# A nanobody against a RelE/ParE family toxin

A glutamate on one of the target's helices sat where the nanobody's CDR1 and CDR2 loops met, in a site that also took in a neighbouring strand. The target was a type II toxin-antitoxin system RelE/ParE family toxin from Planctomycetota. All structures and effects on binding described here were computed, and none was measured.

Target sequence: MARLIWTAKALADLERLLQFIEKDAPVAARRFAQRVFDRVEQLQQFPHLGGFVAEDDLRRYREILQGSYRLIYRVEGETIYIVAVHHAARLLDVTDLD

Starting nanobody: QVQLVETGGGLVQAGGSLRLSCAASGNISNILVYGWYRQAPGKQRELVAAILRSGFTQYADSVQGRFTISRDNAKNAVYLQMNSLTPEDTAVYFCNAYEPDKNNFYDDEEYWGQGTQVTVSS

Modelled complex:
């Protein structure tokens, strides 16, 4: 199974989003967190589960969806780096990713 | 503007322990994530441990089970308890923090400390 590492930026994305949801819907925030962790765990068995990020001509980054969010990652050898949690309606600038 | 200052580094024998502290000061509102990074001479800086405000933690494989990250949100501080140290743990240790950008919900402000030296002798 691949090793899973969240970048500090991706963890910040996640925490910010959970705080935002929790203000009005604490139960929904916990459920969303669980779904995010379950989705990224699938990547440990299936590193190529996500398709390539269309914004990335160099085909460095992949994504999987969870609700309205893109879980953006890259595969480097036996390690998966989660590099961003990005709202699907926003433009993505891949030059800002780790 | 947030400033991070690390303390607690020093010289310790292999098998020993150290506790690093990082105090955040300045115009703090909401530190989302603290991280501890380290850099040995001639090597890339690597993430050692991270802790979210919610309490979730992540550790590098090389320190799992030996190091413990914790945070005190009231004091705006993060700590790294380092046990069972080996010479391979010798490095400059840096505190890192992310805070939400006040003008753009989806962006962050990133802050770094100046680092503290940890030296583990055999």
């Amino acid at each position: 199974m691949a090793r899973l590492i969240w970048t500090a930026k991706a963890l910040a994305d996640l925490e910010r989003l959970l705080q935002f949801i929790e203000k009005d819907a604490p139960v929904a925030a916990r459920r969303f967190a669980q779904r995010v962790f379950d989705r990224v765990e699938q990547l440990q068995q299936f590193p190529h589960l996500g398709g390539f990020v269309a914004e990335d001509d160099l085909r460095r980054y992949r994504e999987i969806l969870q609700g309205s969010y893109r879980l953006i990652y890259r595969v480097e050898g036996e390690t998966i780096y989660i590099v961003a949690v990005h709202h699907a309606a926003r433009l993505l600038d891949v030059t800002d990713l780790d | 503007q947030v400033q991070l200052v690390e303390t607690g580094g020093g010289l310790v024998q292999a098998g020993g322990s150290l506790r690093l502290s990082c105090a955040a000061s300045g115009n703090i509102s909401n530190i989302l994530v603290y991280g501890w990074y380290r850099q040995a001479p001639g090597k890339q800086r690597e993430l050692v441990a991270a802790i979210l405000r919610s309490g979730f933690t992540q550790y590098a494989d090389s320190v799992q089970g030996r190091f413990t990250i914790s945070r005190d949100n009231a004091k705006n501080a993060v700590y790294l308890q380092m046990n069972s140290l080996t010479p391979e743990d010798t490095a400059v240790y840096f505190c890192n923090a992310y805070e939400p950008d006040k003008n753009n919900f989806y962006d962050d402000e990133e802050y770094w400390g100046q680092g503290t030296q940890v030296t583990v002798s055999s």

Numbering runs sequentially along each chain, not by an antibody scheme. Each variant was built on the incumbent, the best design so far, and ranked against it.

## The strand and the adjoining helix

The first variant paired F56I and Q58N in CDR2. Binder F56 had rested on target L11 and F37, while Q58 lay against target I5 and W6 and hydrogen-bonded to the W6 backbone. It ranked far lower. No reliable pose emerged, so the shorter side chains can only be suspected of falling short of their partners.

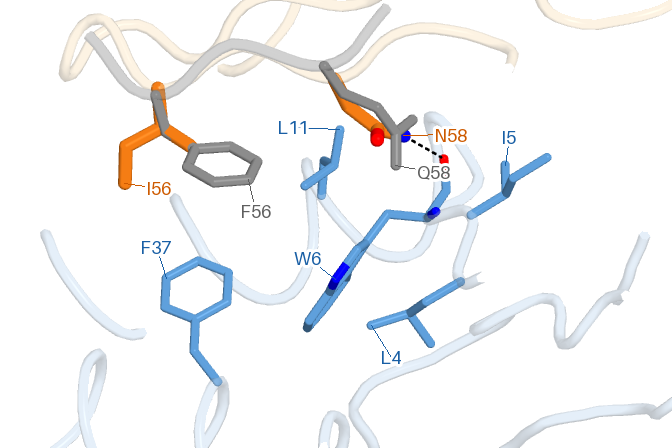
Q58N and F56I near target I5, W6, L11 and F37, with old side chains gray, new ones orange and target residues blue. Dashes in these pictures mark polar contacts in a single prediction; the discussion ignores those that don't recur across predictions.

N30R and L52K came next. In CDR1, N30 had hydrogen-bonded to target Q19; in CDR2, L52 had touched target L11 and E15. This pair also ranked far lower, and its placement was uncertain. A charge beside nonpolar L11 may have been costly, but either swap could have been responsible.

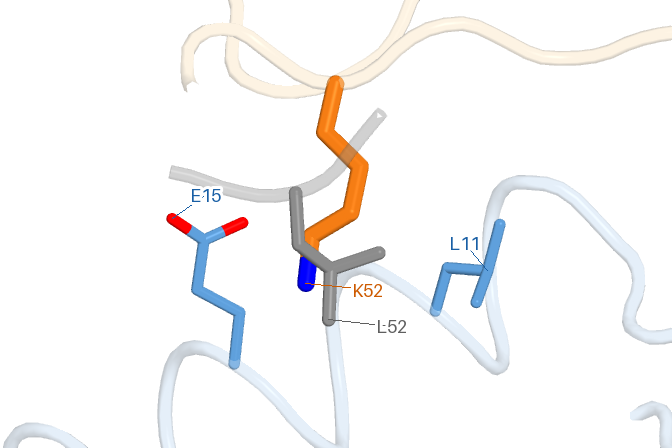
L52K beside target L11 and E15.

## Around target R16 and Q19

P100K changed a CDR3 proline that only grazed target R16. The variant ranked higher and became the incumbent. The lysine lay against R16, while binder Y106 lost its backbone hydrogen bond to R16 and its contact with target H87. Added packing or a freer loop may have helped, though the contacts gave no clear explanation.

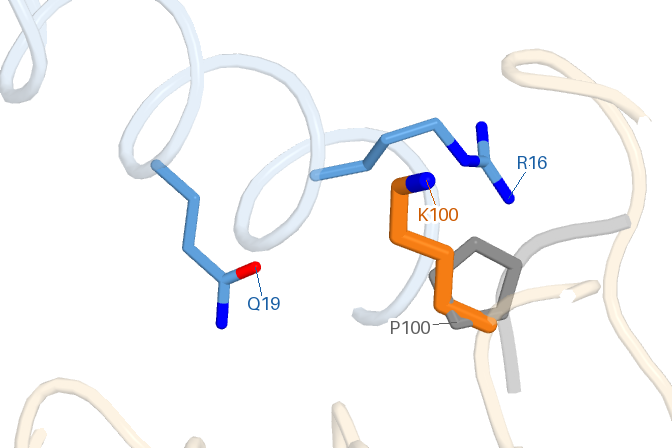
P100K near target R16 and Q19.

L52H and K100W replaced the leucine on target L11 and E15 and the new lysine on R16. The result ranked far lower, with no dependable binding geometry. Either ring might have crowded its site.

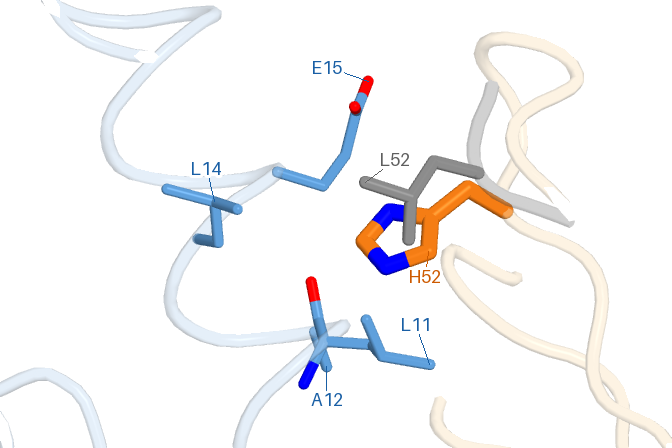
L52H with target L11, A12, L14 and E15.

N30K alone replaced the asparagine bonded to target Q19. It ranked far below the incumbent and could not be placed with confidence. This single swap suggested that the short amide, or the loop shape it supported, was hard to replace.

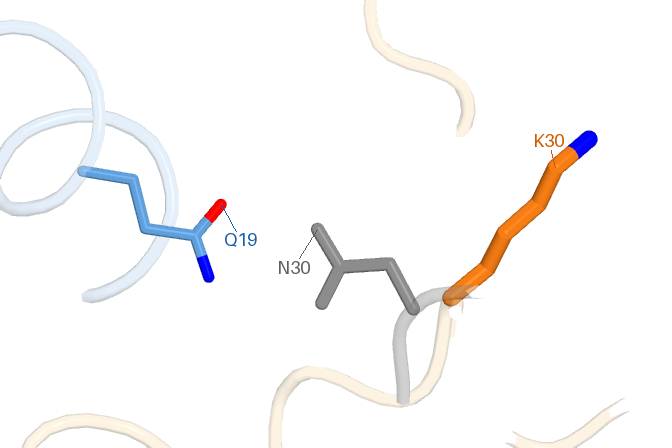
N30K beside target Q19.

N30I was then combined with D108L. Besides N30's bond to target Q19, this affected a CDR3 aspartate that formed a salt bridge with target R16 while sitting near the like-charged D13. The ranking fell far. I30 made no lasting contact, and L108 leaned on target A12 and R16. Binder V33 and Y37 gained contacts with target A8, but binder R53 left E15 and F56 left F37. Extra packing apparently did not repay the lost polar bonds and CDR2 contacts.

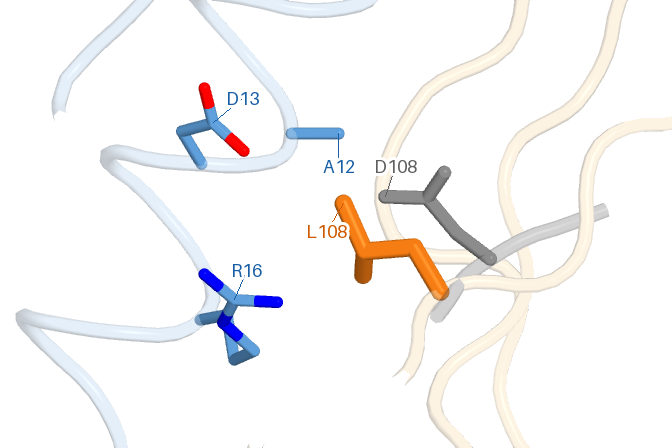
D108L with target A12, D13 and R16.

## CDR2 at target L11, E15 and F37

F56L exchanged the ring spanning target L11 and F37 for a leucine. It ranked lower. L56 kept only F37, suggesting that the smaller side chain could not cover both.

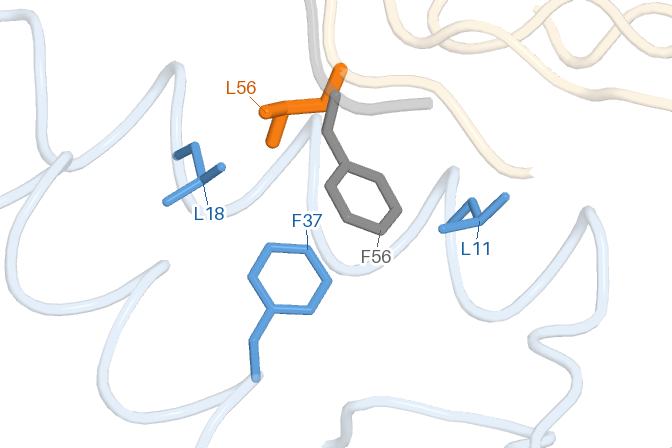
F56L with target L11, L18 and F37.

L52I and R53K were two conservative swaps. L52 had contacted target L11 and E15, and R53 had lain along E15. Together they ranked far higher, and both were carried forward with K100. I52 kept the leucine's partners, while K53 kept its packing and added a backbone hydrogen bond to E15. The loop may have settled more snugly around the glutamate, but neither swap was tested alone.

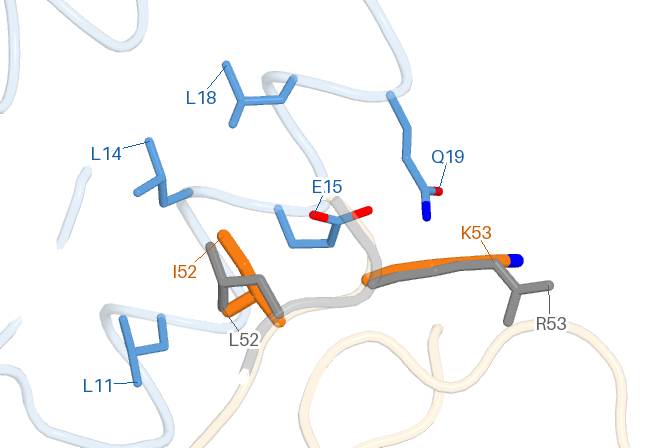
L52I and R53K with target L11, L14, E15, L18 and Q19.

## The base and tip of CDR3

N96F enlarged a residue at the base of CDR3 that hardly reached target A8. The variant ranked lower. The ring did settle against A8, so the contacts left the loss unexplained.

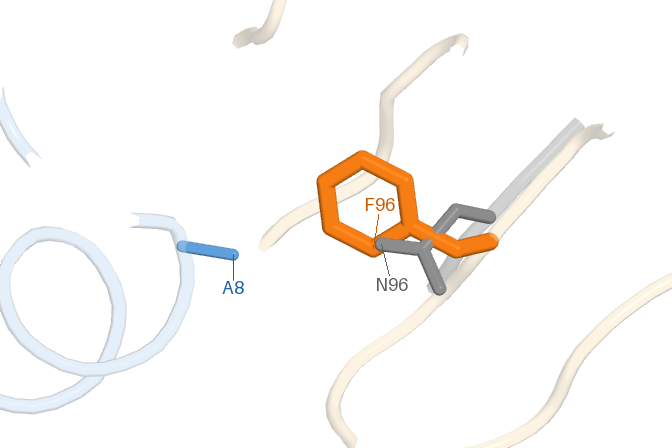
N96F beside target A8.

F105P and Y106S were made together. Binder F105 had covered target R16 and F20 and hydrogen-bonded to R16 through its backbone, and Y106 had touched target R90. This ranked below the incumbent. Neither new residue held a contact, and binder K100 now pressed against the like-charged R16. Losing the aromatic surface was the likely cost.

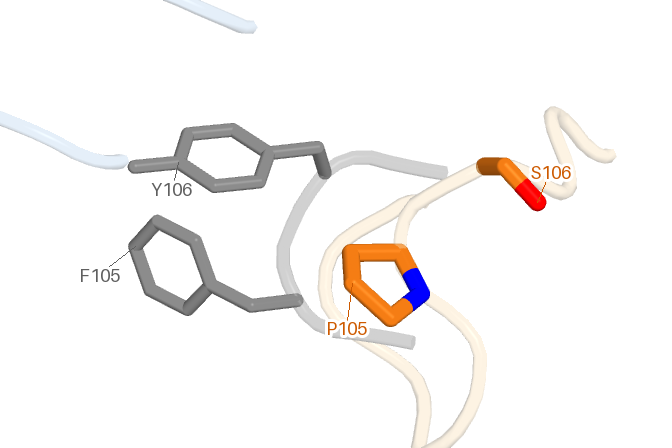
F105P and Y106S, with the old binder laid onto the new pose and no target residue close enough to draw.

## The outer half of CDR2

S54K replaced a serine that hydrogen-bonded to target E15 through both backbone and side chain. The ranking was essentially unchanged, and the incumbent stayed. K54 kept the backbone bond, formed salt bridges with target E15 and E22, and touched L18 and Q19. The cost of ordering and desolvating a long lysine may have cancelled those gains.

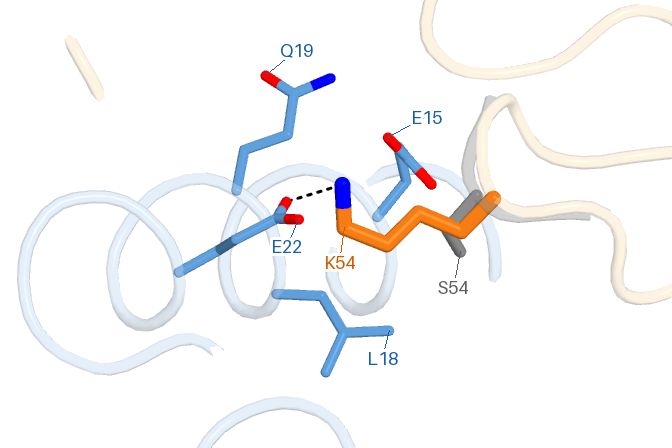
S54K with target E15, L18, Q19 and E22.

F56I returned, this time with Q58K. In this incumbent F56 touched target W6 as well as L11 and F37, and Q58 still lay on I5 and W6, bonded to the latter's backbone. The variant ranked far lower. I56 reached only F37, K58 shifted onto W6, L11 and F37 without the hydrogen bond, and binder V33 lost L11. Lysine was probably a poor substitute for a ring on this nonpolar patch.

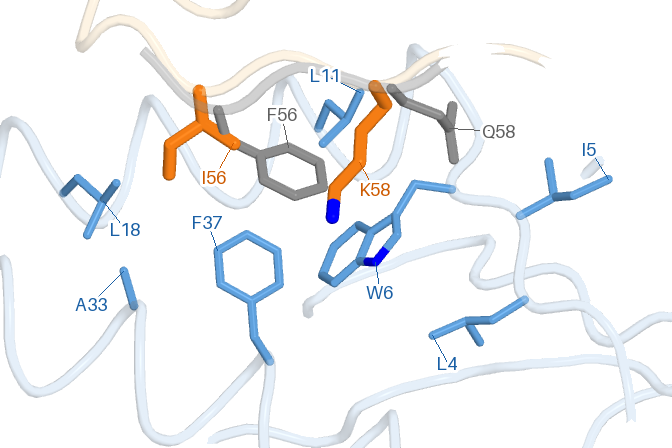
Q58K and F56I with target I5, W6, L11 and F37.

## The helix face from target A8 to Q19

L32A trimmed a CDR1 leucine that lay across target A12, E15 and R16. It ranked lower. A32 no longer reached R16, binder N30 lost its bond to Q19, and F105 lost F20 and its bond to R16. Binder K100 gained packing and a salt bridge with target D13, apparently too little to compensate. The leucine seemed to steady its neighbours.

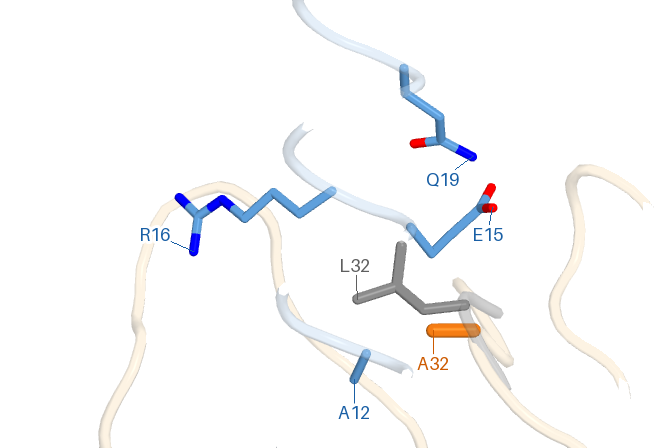
L32A with target A12, E15, R16 and Q19.

L32N put an amide in place of the same leucine. The ranking dropped far. N32 stayed on target E15 and hydrogen-bonded to Q19 but left A12 and R16. Binder F105 stopped packing on R16, although Y106 regained its backbone bond there. As with alanine, the loss of nonpolar cover on the helix was the likely cause.

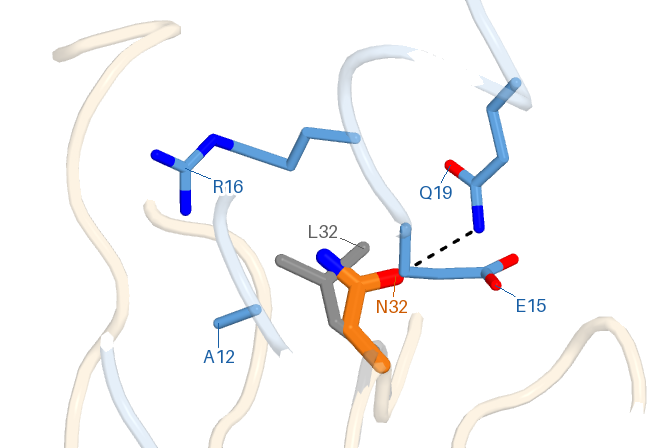
L32N with target A12, E15, R16 and Q19.

N30Y and Y106M altered the binder's partners for target Q19 and R90, respectively. The pair ranked lower. Y30 rested on Q19 and hydrogen-bonded to target E15 instead, M106 found no stable partner, and binder F105 lost F20. The new bond evidently did not offset these losses, whichever swap mattered more.

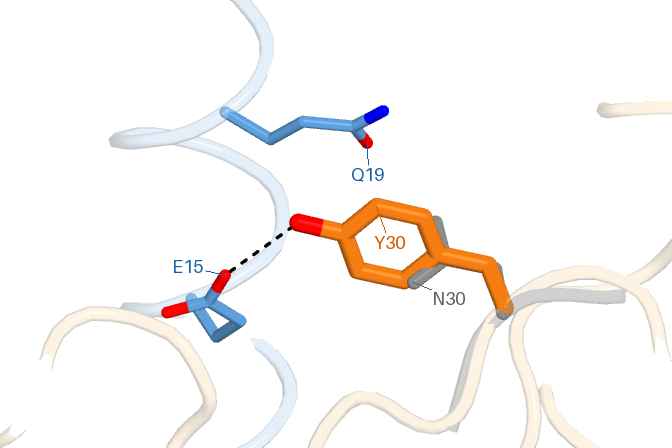
N30Y with target E15 and Q19.

I52L and Y98V restored leucine against target L11 and E15 and shrank a CDR3 tyrosine that covered target A8 and A12. This ranked far lower and gave no trustworthy pose. Leucine had been compatible with a defined pose earlier, which cast suspicion on Y98V without isolating it.

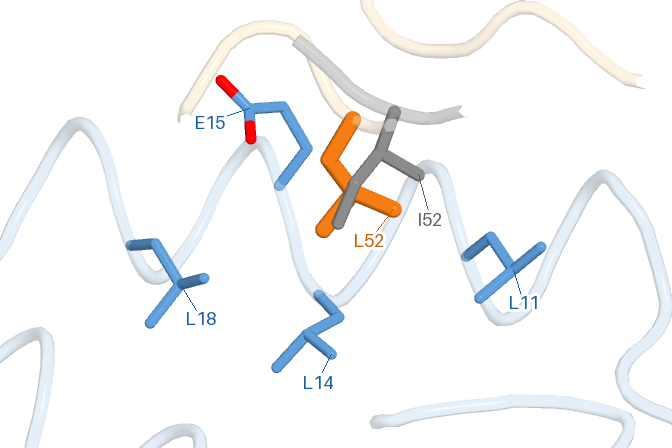
I52L with target L11, L14, E15 and L18.

## The interface as a whole

The best design carried L52I, R53K and P100K. It ranked far higher than the start and had a confidently predicted interface, although K100 was not among its steady contacts.

Final nanobody: QVQLVETGGGLVQAGGSLRLSCAASGNISNILVYGWYRQAPGKQRELVAAIIKSGFTQYADSVQGRFTISRDNAKNAVYLQMNSLTPEDTAVYFCNAYEKDKNNFYDDEEYWGQGTQVTVSS

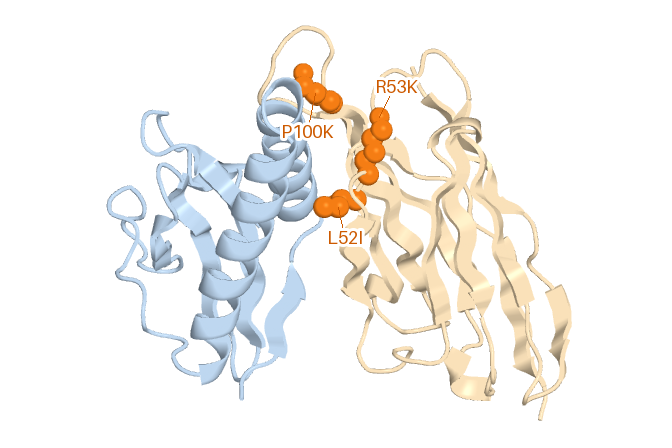
The final complex, with the target pale blue, the binder pale orange and side chains that differ from the start as orange spheres.

The predictions favored nonpolar cover on the target's helix and the patch beside it. That meant leucine at binder position 32 over target A12, E15 and R16, and phenylalanine at 56 across W6, L11 and F37. Around target E15 they favored I52 and K53 as a pair, with backbone hydrogen bonds from positions 53 and 54. Serine and lysine served about equally at 54.

They also favored keeping the binder's polar links: N30 to target Q19, Q58 to the W6 backbone, and D108 to R16. The same went for the CDR3 aromatics, with Y98 on target A8 and A12, F105 on R16 and F20, and Y106 on R90. Of these, only N30 was changed alone. Lysine was preferred to proline at 100, while binder V33 on target L11 and A12 and the salt bridge from framework D61 to target R3 went untested.

The changes to avoid, by these predictions, were smaller or polar residues at 32, aliphatic residues at 56, replacement of N30, and a phenylalanine at 96.